The target is a DUF4411 family protein from Hydrogenibacillus.

Target sequence: MSAPLFLLDTSVFTQAARSYYAFDIAPSFWKAILTHAGKGKIISIDRVKDEIDRGNDQLKRWLNDHFTPFIQSTQTADIVHHYGEIIRWASGQPQYRRAAINEFAAANNADAWVMAFAKARNLIVVTQEAPSPLSKKSIKIPDVCRTHQIKSIDTFELMRRLNIKI

Starting minibinder sequence: EEEKEERKERKRERARKQQLRIAEFLIEEFEELGLGDDPELQKFVRELKEAPRSGGDPEEFSELFVEFVVIMFDEVEKKKKR

Predicted structure:
Amino acid sequence: MSAPLFLLDTSVFTQAARSYYAFDIAPSFWKAILTHAGKGKIISIDRVKDEIDRGNDQLKRWLNDHFTPFIQSTQTADIVHHYGEIIRWASGQPQYRRAAINEFAAANNADAWVMAFAKARNLIVVTQEAPSPLSKKSIKIPDVCRTHQIKSIDTFELMRRLNIKI
Amino acid sequence: EEEKEERKERKRERARKQQLRIAEFLIEEFEELGLGDDPELQKFVRELKEAPRSGGDPEEFSELFVEFVVIMFDEVEKKKKR
């Protein structure tokens, strides 16, 4: 019923599954994600699913078994327009090396799509990427979000805002 | 070795097709500005369509795509100012 507020990038899923909230250690985290997605608060996008699908692990199985209903498409005109603007912006930044820009623009990289979707739909990006404002070799989601007035938080702030206790 | 090269070729072809789809969608989005007829943009679309299936780094498609996006959005800005 209510509009989604939070858009999860790939790192939210992968860092939780590989480390601090592995499925066998903290199954309640994954249940809480589904609960809030079912309430319409949490989503992700097709490009993030594509990244996770390239793995062959429990995270891929969980996402396909349980989270697929909350995956939204990026193939709409306004999202693709924002995506192109973000790529153009990145290419014009003297800070970044060409290889960093090419990796950011790669067809298999969901990061710019996450931000384009969030901008078009006025969502908060959730990411475990750390800001790296002086980096030349990598373009990080928090730094791009700040530049483009897109709100971003980490997984732990997401949990505080949704009152998730595990 | 032969299987590894074939997997690389398939991944390269998927990347090429995805980048081309995005480029074509962008041209269509700005169709009323006449960008579908722009010779520089059509040149990049042809380069993506005709890129070799073997050899080279998949990052070549990202590089071509970045150039396409820059040219396209520069033309969008020019035409909006009229």

Every structure and outcome below is a computed prediction rather than an experimental measurement.

## Variant 1: E63N/D74Y

In helix 3 of the starting design, the first baseline, Glu63 grazes target Asn102 and Asp74 forms a salt bridge with target Arg88. E63N/D74Y is a far poorer predicted binder, with no reliable placement on the target. Tyrosine cannot supply the negative charge that pairs with Arg88, a plausible cause, although either mutation could contribute.

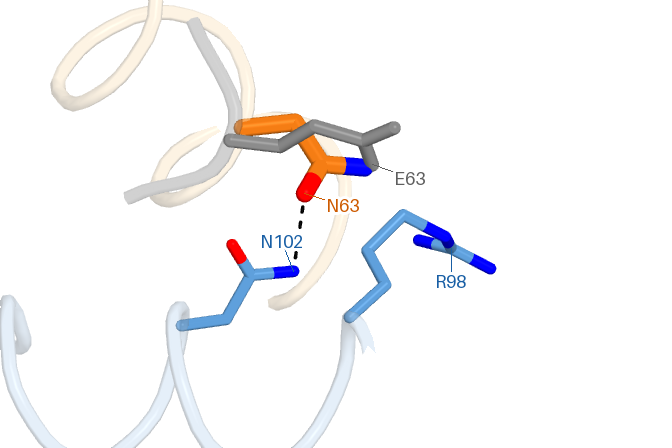
E63N beside target Arg98 and Asn102, with the old side chain gray, the new one orange and target residues blue. Each close-up shows one of several predicted models, with close polar atoms joined by dashes; a bond that most other predictions lack is treated as absent in the text.

## Variant 2: V66F/F73N

Also in helix 3, binder Val66 rests against target Ile101, while Phe73 lies across target Gly84, Glu85 and Arg88. Together, V66F/F73N are predicted to diminish binding sharply. The binding mode becomes uncertain. A ring at 66 may crowd the interface, and asparagine at 73 probably leaves bare the surface that phenylalanine covered.

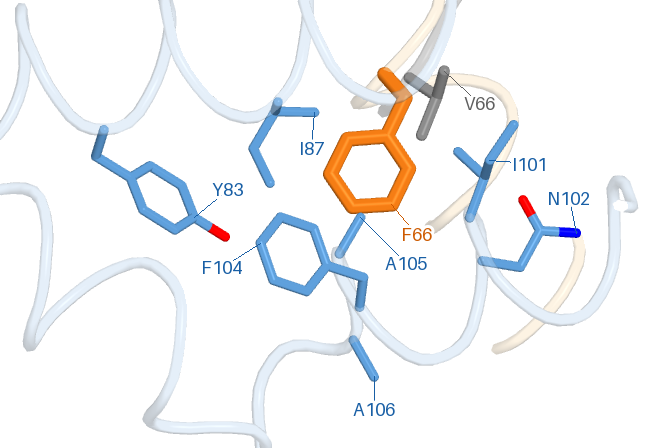
V66F overlaid on the baseline's pose, near target Ile87, Ile101, Asn102 and Ala105.

## Variant 3: E29Q

Glu29, in the binder's helix 1, touches target Ala77. Removing its charge with E29Q gives a poorer predicted binder. The glutamine reaches target Val80 as well as Ala77, but binder Phe30 loses target His81, and binder Ser62 loses its hydrogen bond to the backbone of target Asn102, among other shifts. The carboxylate may help seat the helix near His81.

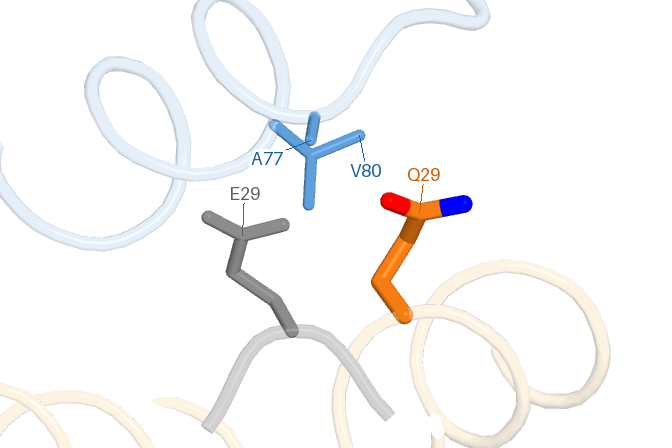
E29Q with target Ala77 and Val80.

## Variant 4: I22T/E63S

Binder Ile22, in helix 1, sits against target Tyr83 and Trp113, and Glu63 only brushes target Asn102. I22T/E63S is predicted to boost binding and becomes the baseline. Both new residues keep the same partners, while binder Gln18 trades its contact with target Ala107 for a hydrogen bond to target Asp50. Threonine may fit the aromatic pair more comfortably, or shedding the charge at 63 may help; the two effects cannot be separated.

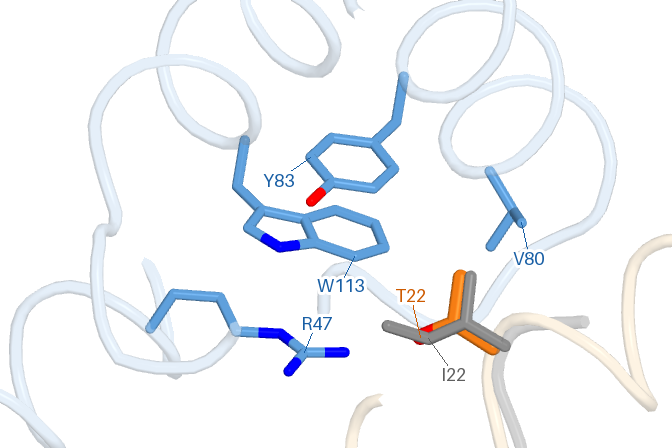
I22T among target Arg47, Val80, Tyr83 and Trp113.

## Variant 5: K11Y/F73D

In this baseline, Lys11 in helix 1 touches target Arg54, and Phe73 covers target His81, Gly84, Glu85 and Arg88. Predicted binding is greatly diminished by K11Y/F73D, and no dependable complex emerges. Aspartate at 73 is the likelier cause, since it replaces a broad ring with a small negative group close to Glu85.

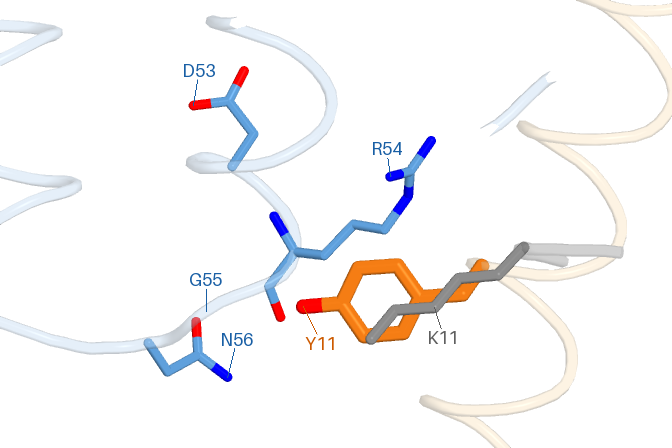
K11Y overlaid on the baseline's pose, beside target Asp53, Arg54, Gly55 and Asn56.

## Variant 6: L26M

Binder Leu26 meets target Val80 from helix 1. Although conservative, L26M yields a far poorer predicted binder. Methionine keeps Val80 and extends to target Tyr83, which binder Thr22 loses while gaining a hydrogen bond to target Arg47. The Gln18 bond to target Asp50 also disappears. The longer chain seems to intrude on its neighbor's space, so an added contact need not mean a better fit.

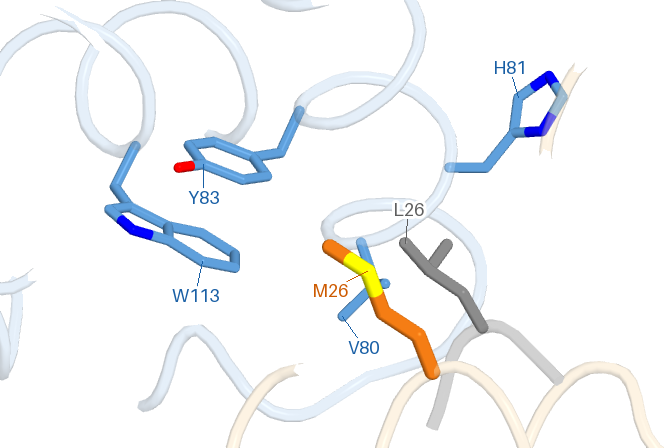
L26M with target Val80, His81, Tyr83 and Trp113.

## Variant 7: Q18M/D74K

Binder Gln18, in helix 1, hydrogen-bonds to target Asp50, and Asp74 pairs with target Arg88. The Q18M/D74K combination is predicted to diminish binding severely. Met18 leans on target Arg47 in place of the hydrogen bond, and Lys74 makes only glancing contact with Arg88. The charge reversal is a likely cause, consistent with the earlier loss of this salt bridge, but it is not isolated.

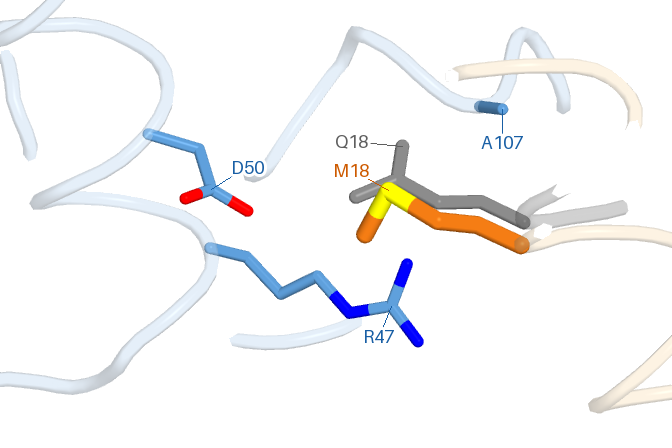
Q18M near target Arg47, Asp50 and Ala107.

## Variant 8: F30D/V66T

Phe30 in the binder's helix 1 lies against target His81, and Val66 against target Ile101. With F30D/V66T, the design is a much poorer predicted binder and has no well-defined position on the target. Both mutations put polar groups where nonpolar ones made contact, which probably makes these surfaces costlier to bury.

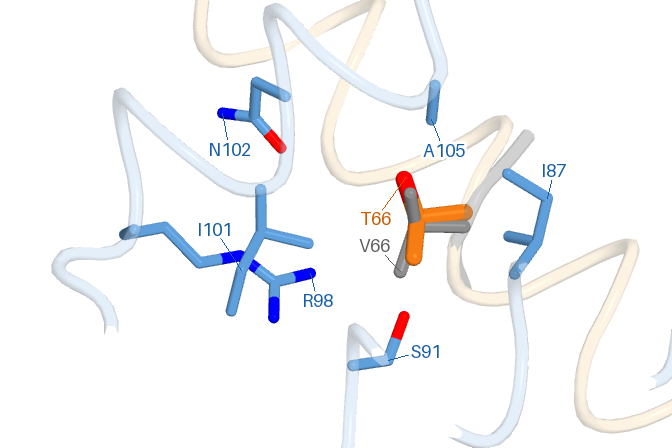
V66T among target Ile87, Ser91, Arg98, Ile101, Asn102 and Ala105.

## Variant 9: F25M

From helix 1, binder Phe25 spans target loop residues Gln75 and Thr76 and the adjoining helix residues Ala77 and Val80. F25M makes a better predicted binder and is carried forward with I22T/E63S as the baseline. Methionine keeps all these partners except Ala77. Binder Glu29 gains a hydrogen bond to target His81, while Gln18 loses its bond to target Asp50. A slimmer, flexible chain may let helix 1 settle more favorably against the target helix.

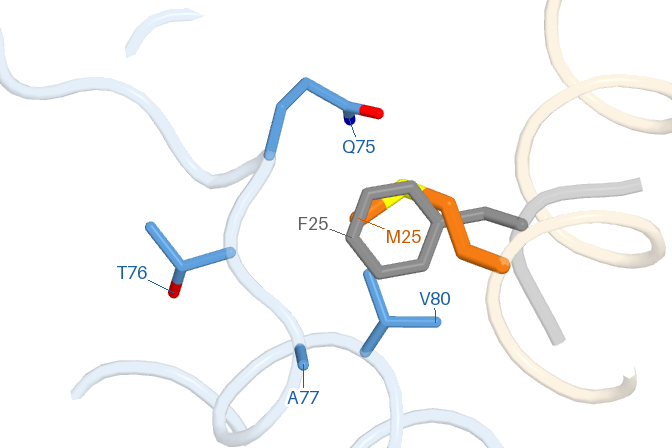
F25M beside target Gln75, Thr76, Ala77 and Val80.

## Variant 10: V69I

Binder Val69, in helix 3, nestles against target Gly84 and Arg88. Adding a methyl group through V69I is predicted to diminish binding. Isoleucine picks up target Ile87 as binder Phe65 loses it. Glycine lets the two helices approach closely, so the extra bulk may hold them slightly apart.

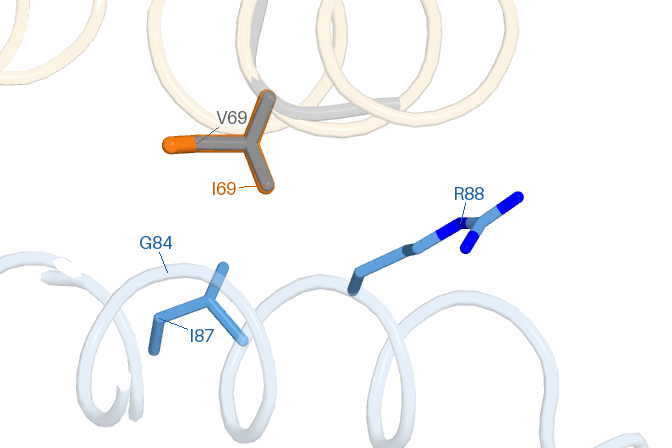
V69I with target Gly84, Ile87 and Arg88.

## Variant 11: A15D/E67D

Ala15 in the binder's helix 1 skims target Ala107, and Glu67 in helix 3 has no consistent partner. A15D/E67D leaves predicted binding essentially unchanged, and the baseline stays. Asp15 forms a salt bridge with target Arg54, and Asp67 with target Arg98. However, binder Arg14 now lies close to Arg54. That repulsion, together with competition from water at the rim, may cancel the gains.

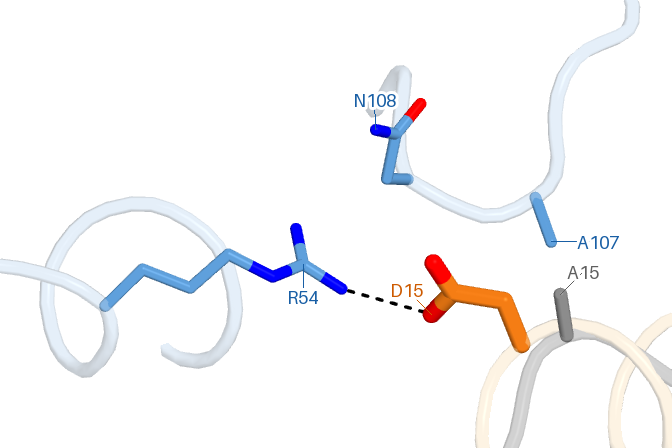
A15D near target Arg54, Ala107 and Asn108.

## Variant 12: V66Y/F73D

Binder Val66 still contacts target Ile101, and Phe73 still covers the target helix from His81 to Arg88. V66Y/F73D is a far poorer predicted binder, with no convincing docked arrangement. Crowding at 66 and lost nonpolar coverage at 73 are again plausible. Large losses have accompanied every mutation at either position, though none was made alone.

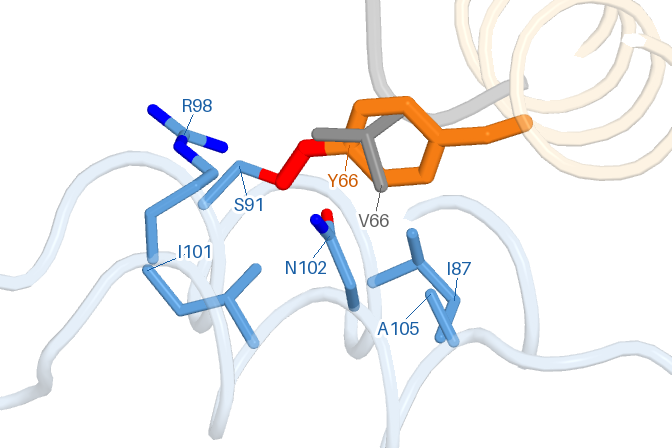
V66Y among target Ile87, Ser91, Arg98, Ile101, Asn102 and Ala105.

## Variant 13: A15D/E29D

Binder Ala15 lightly touches target Ala107, while Glu29 both rests against and hydrogen-bonds to target His81. The result of A15D/E29D is a poorer predicted binder. Asp15 again pairs with target Arg54, with binder Arg14 nearby. Asp29 keeps the hydrogen bond but loses the packing, and binder Ser62 loses its bond to target Asn102. Since A15D was tolerated alongside E67D, the shorter side chain at 29 is the likelier cause.

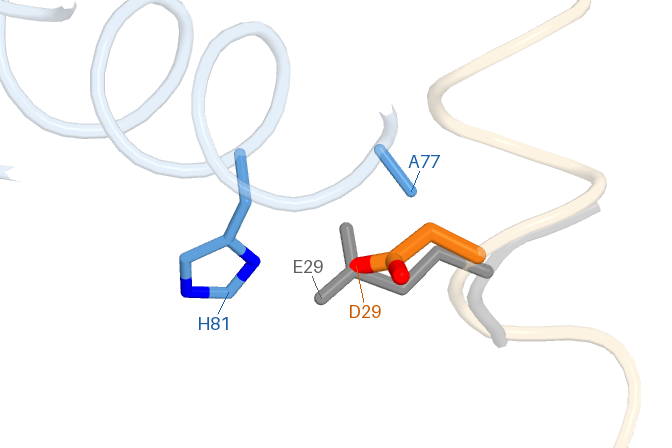
E29D with target Ala77 and His81.

## Variant 14: M25V/E77F

Binder Met25 reaches target Gln75, Thr76 and Val80, and Glu77 in helix 3 forms a salt bridge with target Arg88. M25V/E77F is predicted to diminish binding greatly. Val25 retains only Val80, and Phe77 finds no lasting partner. Valine appears too short to reach the target loop and phenylalanine cannot replace the charge pair, so both losses may count.

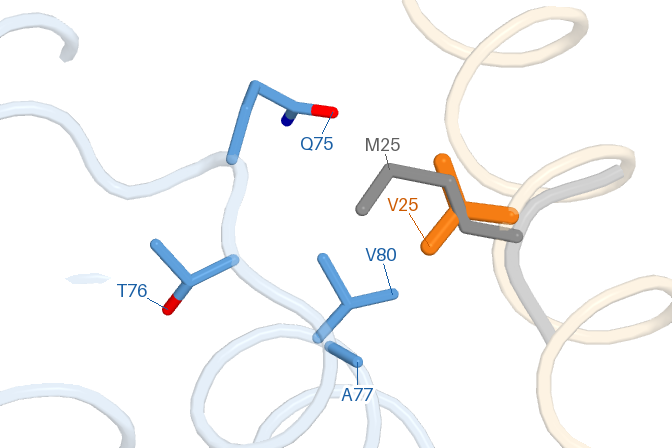
M25V beside target Gln75, Thr76, Ala77 and Val80.

## Variant 15: K11Q

In the current baseline, binder Lys11 has no persistent target contact. K11Q is about as good a predicted binder and is not adopted. Gln11 touches target Arg54, and binder Gln18 and Gln19 gain hydrogen bonds to target Asp50 and Tyr83, while Phe65 loses target Ile87. These shifts bring no net benefit, suggesting that position 11 is peripheral.

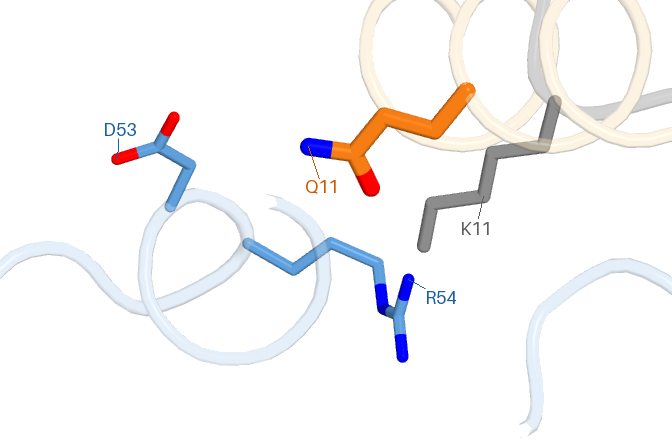
K11Q near target Asp53 and Arg54.

## The resulting design

The best design is I22T/F25M/E63S, from variants 4 and 9. It is a far better predicted binder than the starting design, and its interface is modelled with confidence.

Final sequence: EEEKEERKERKRERARKQQLRTAEMLIEEFEELGLGDDPELQKFVRELKEAPRSGGDPEEFSSLFVEFVVIMFDEVEKKKKR

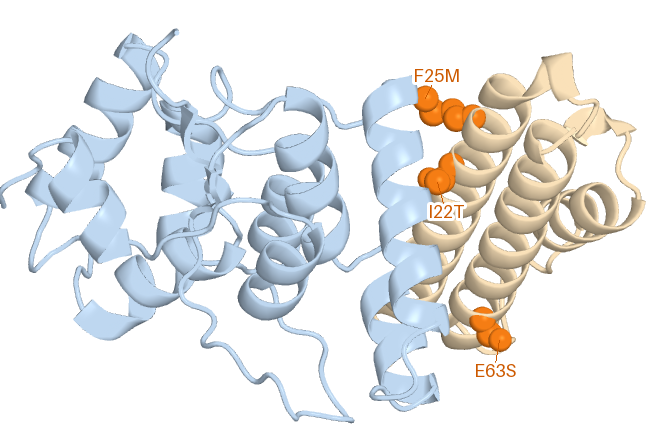
The whole final complex, with the target pale blue, the binder pale orange and side chains that differ from the start as orange spheres.

## What this target wants

The predictions favor binder helices 1 and 3 fitted closely around the target helix running from Ala77 to Ser91. In helix 1, they favor flexible methionine at 25 to reach the target's Gln75–Thr76 loop, leucine at 26 against target Val80, and full-length glutamate at 29 beside target His81. In helix 3, they favor compact valine at 69 opposite target Gly84. Single mutations support each of these choices.

Paired mutations give less certain support to threonine at 22 against target Tyr83 and Trp113, serine at 63, phenylalanine at 30 and 73, valine at 66 against target Ile101, and acidic residues at 74 and 77 facing target Arg88. Binder Phe65 against target Tyr83 and Ile87, and the hydrogen bonds from binder Gln19 and Ser62 to the backbone of target Ala105 and Asn102, complete the modelled interface but were never mutated.

The predictions argue against larger or longer side chains at 26, 66 and 69, polar replacements at 30, 66 and 73, shorter ones at 25 and 29, and loss of negative charge at 29 or near target Arg88. Added rim contacts with target Arg54 and Arg98 bring no predicted gain, so a close fit in the center appears to matter more.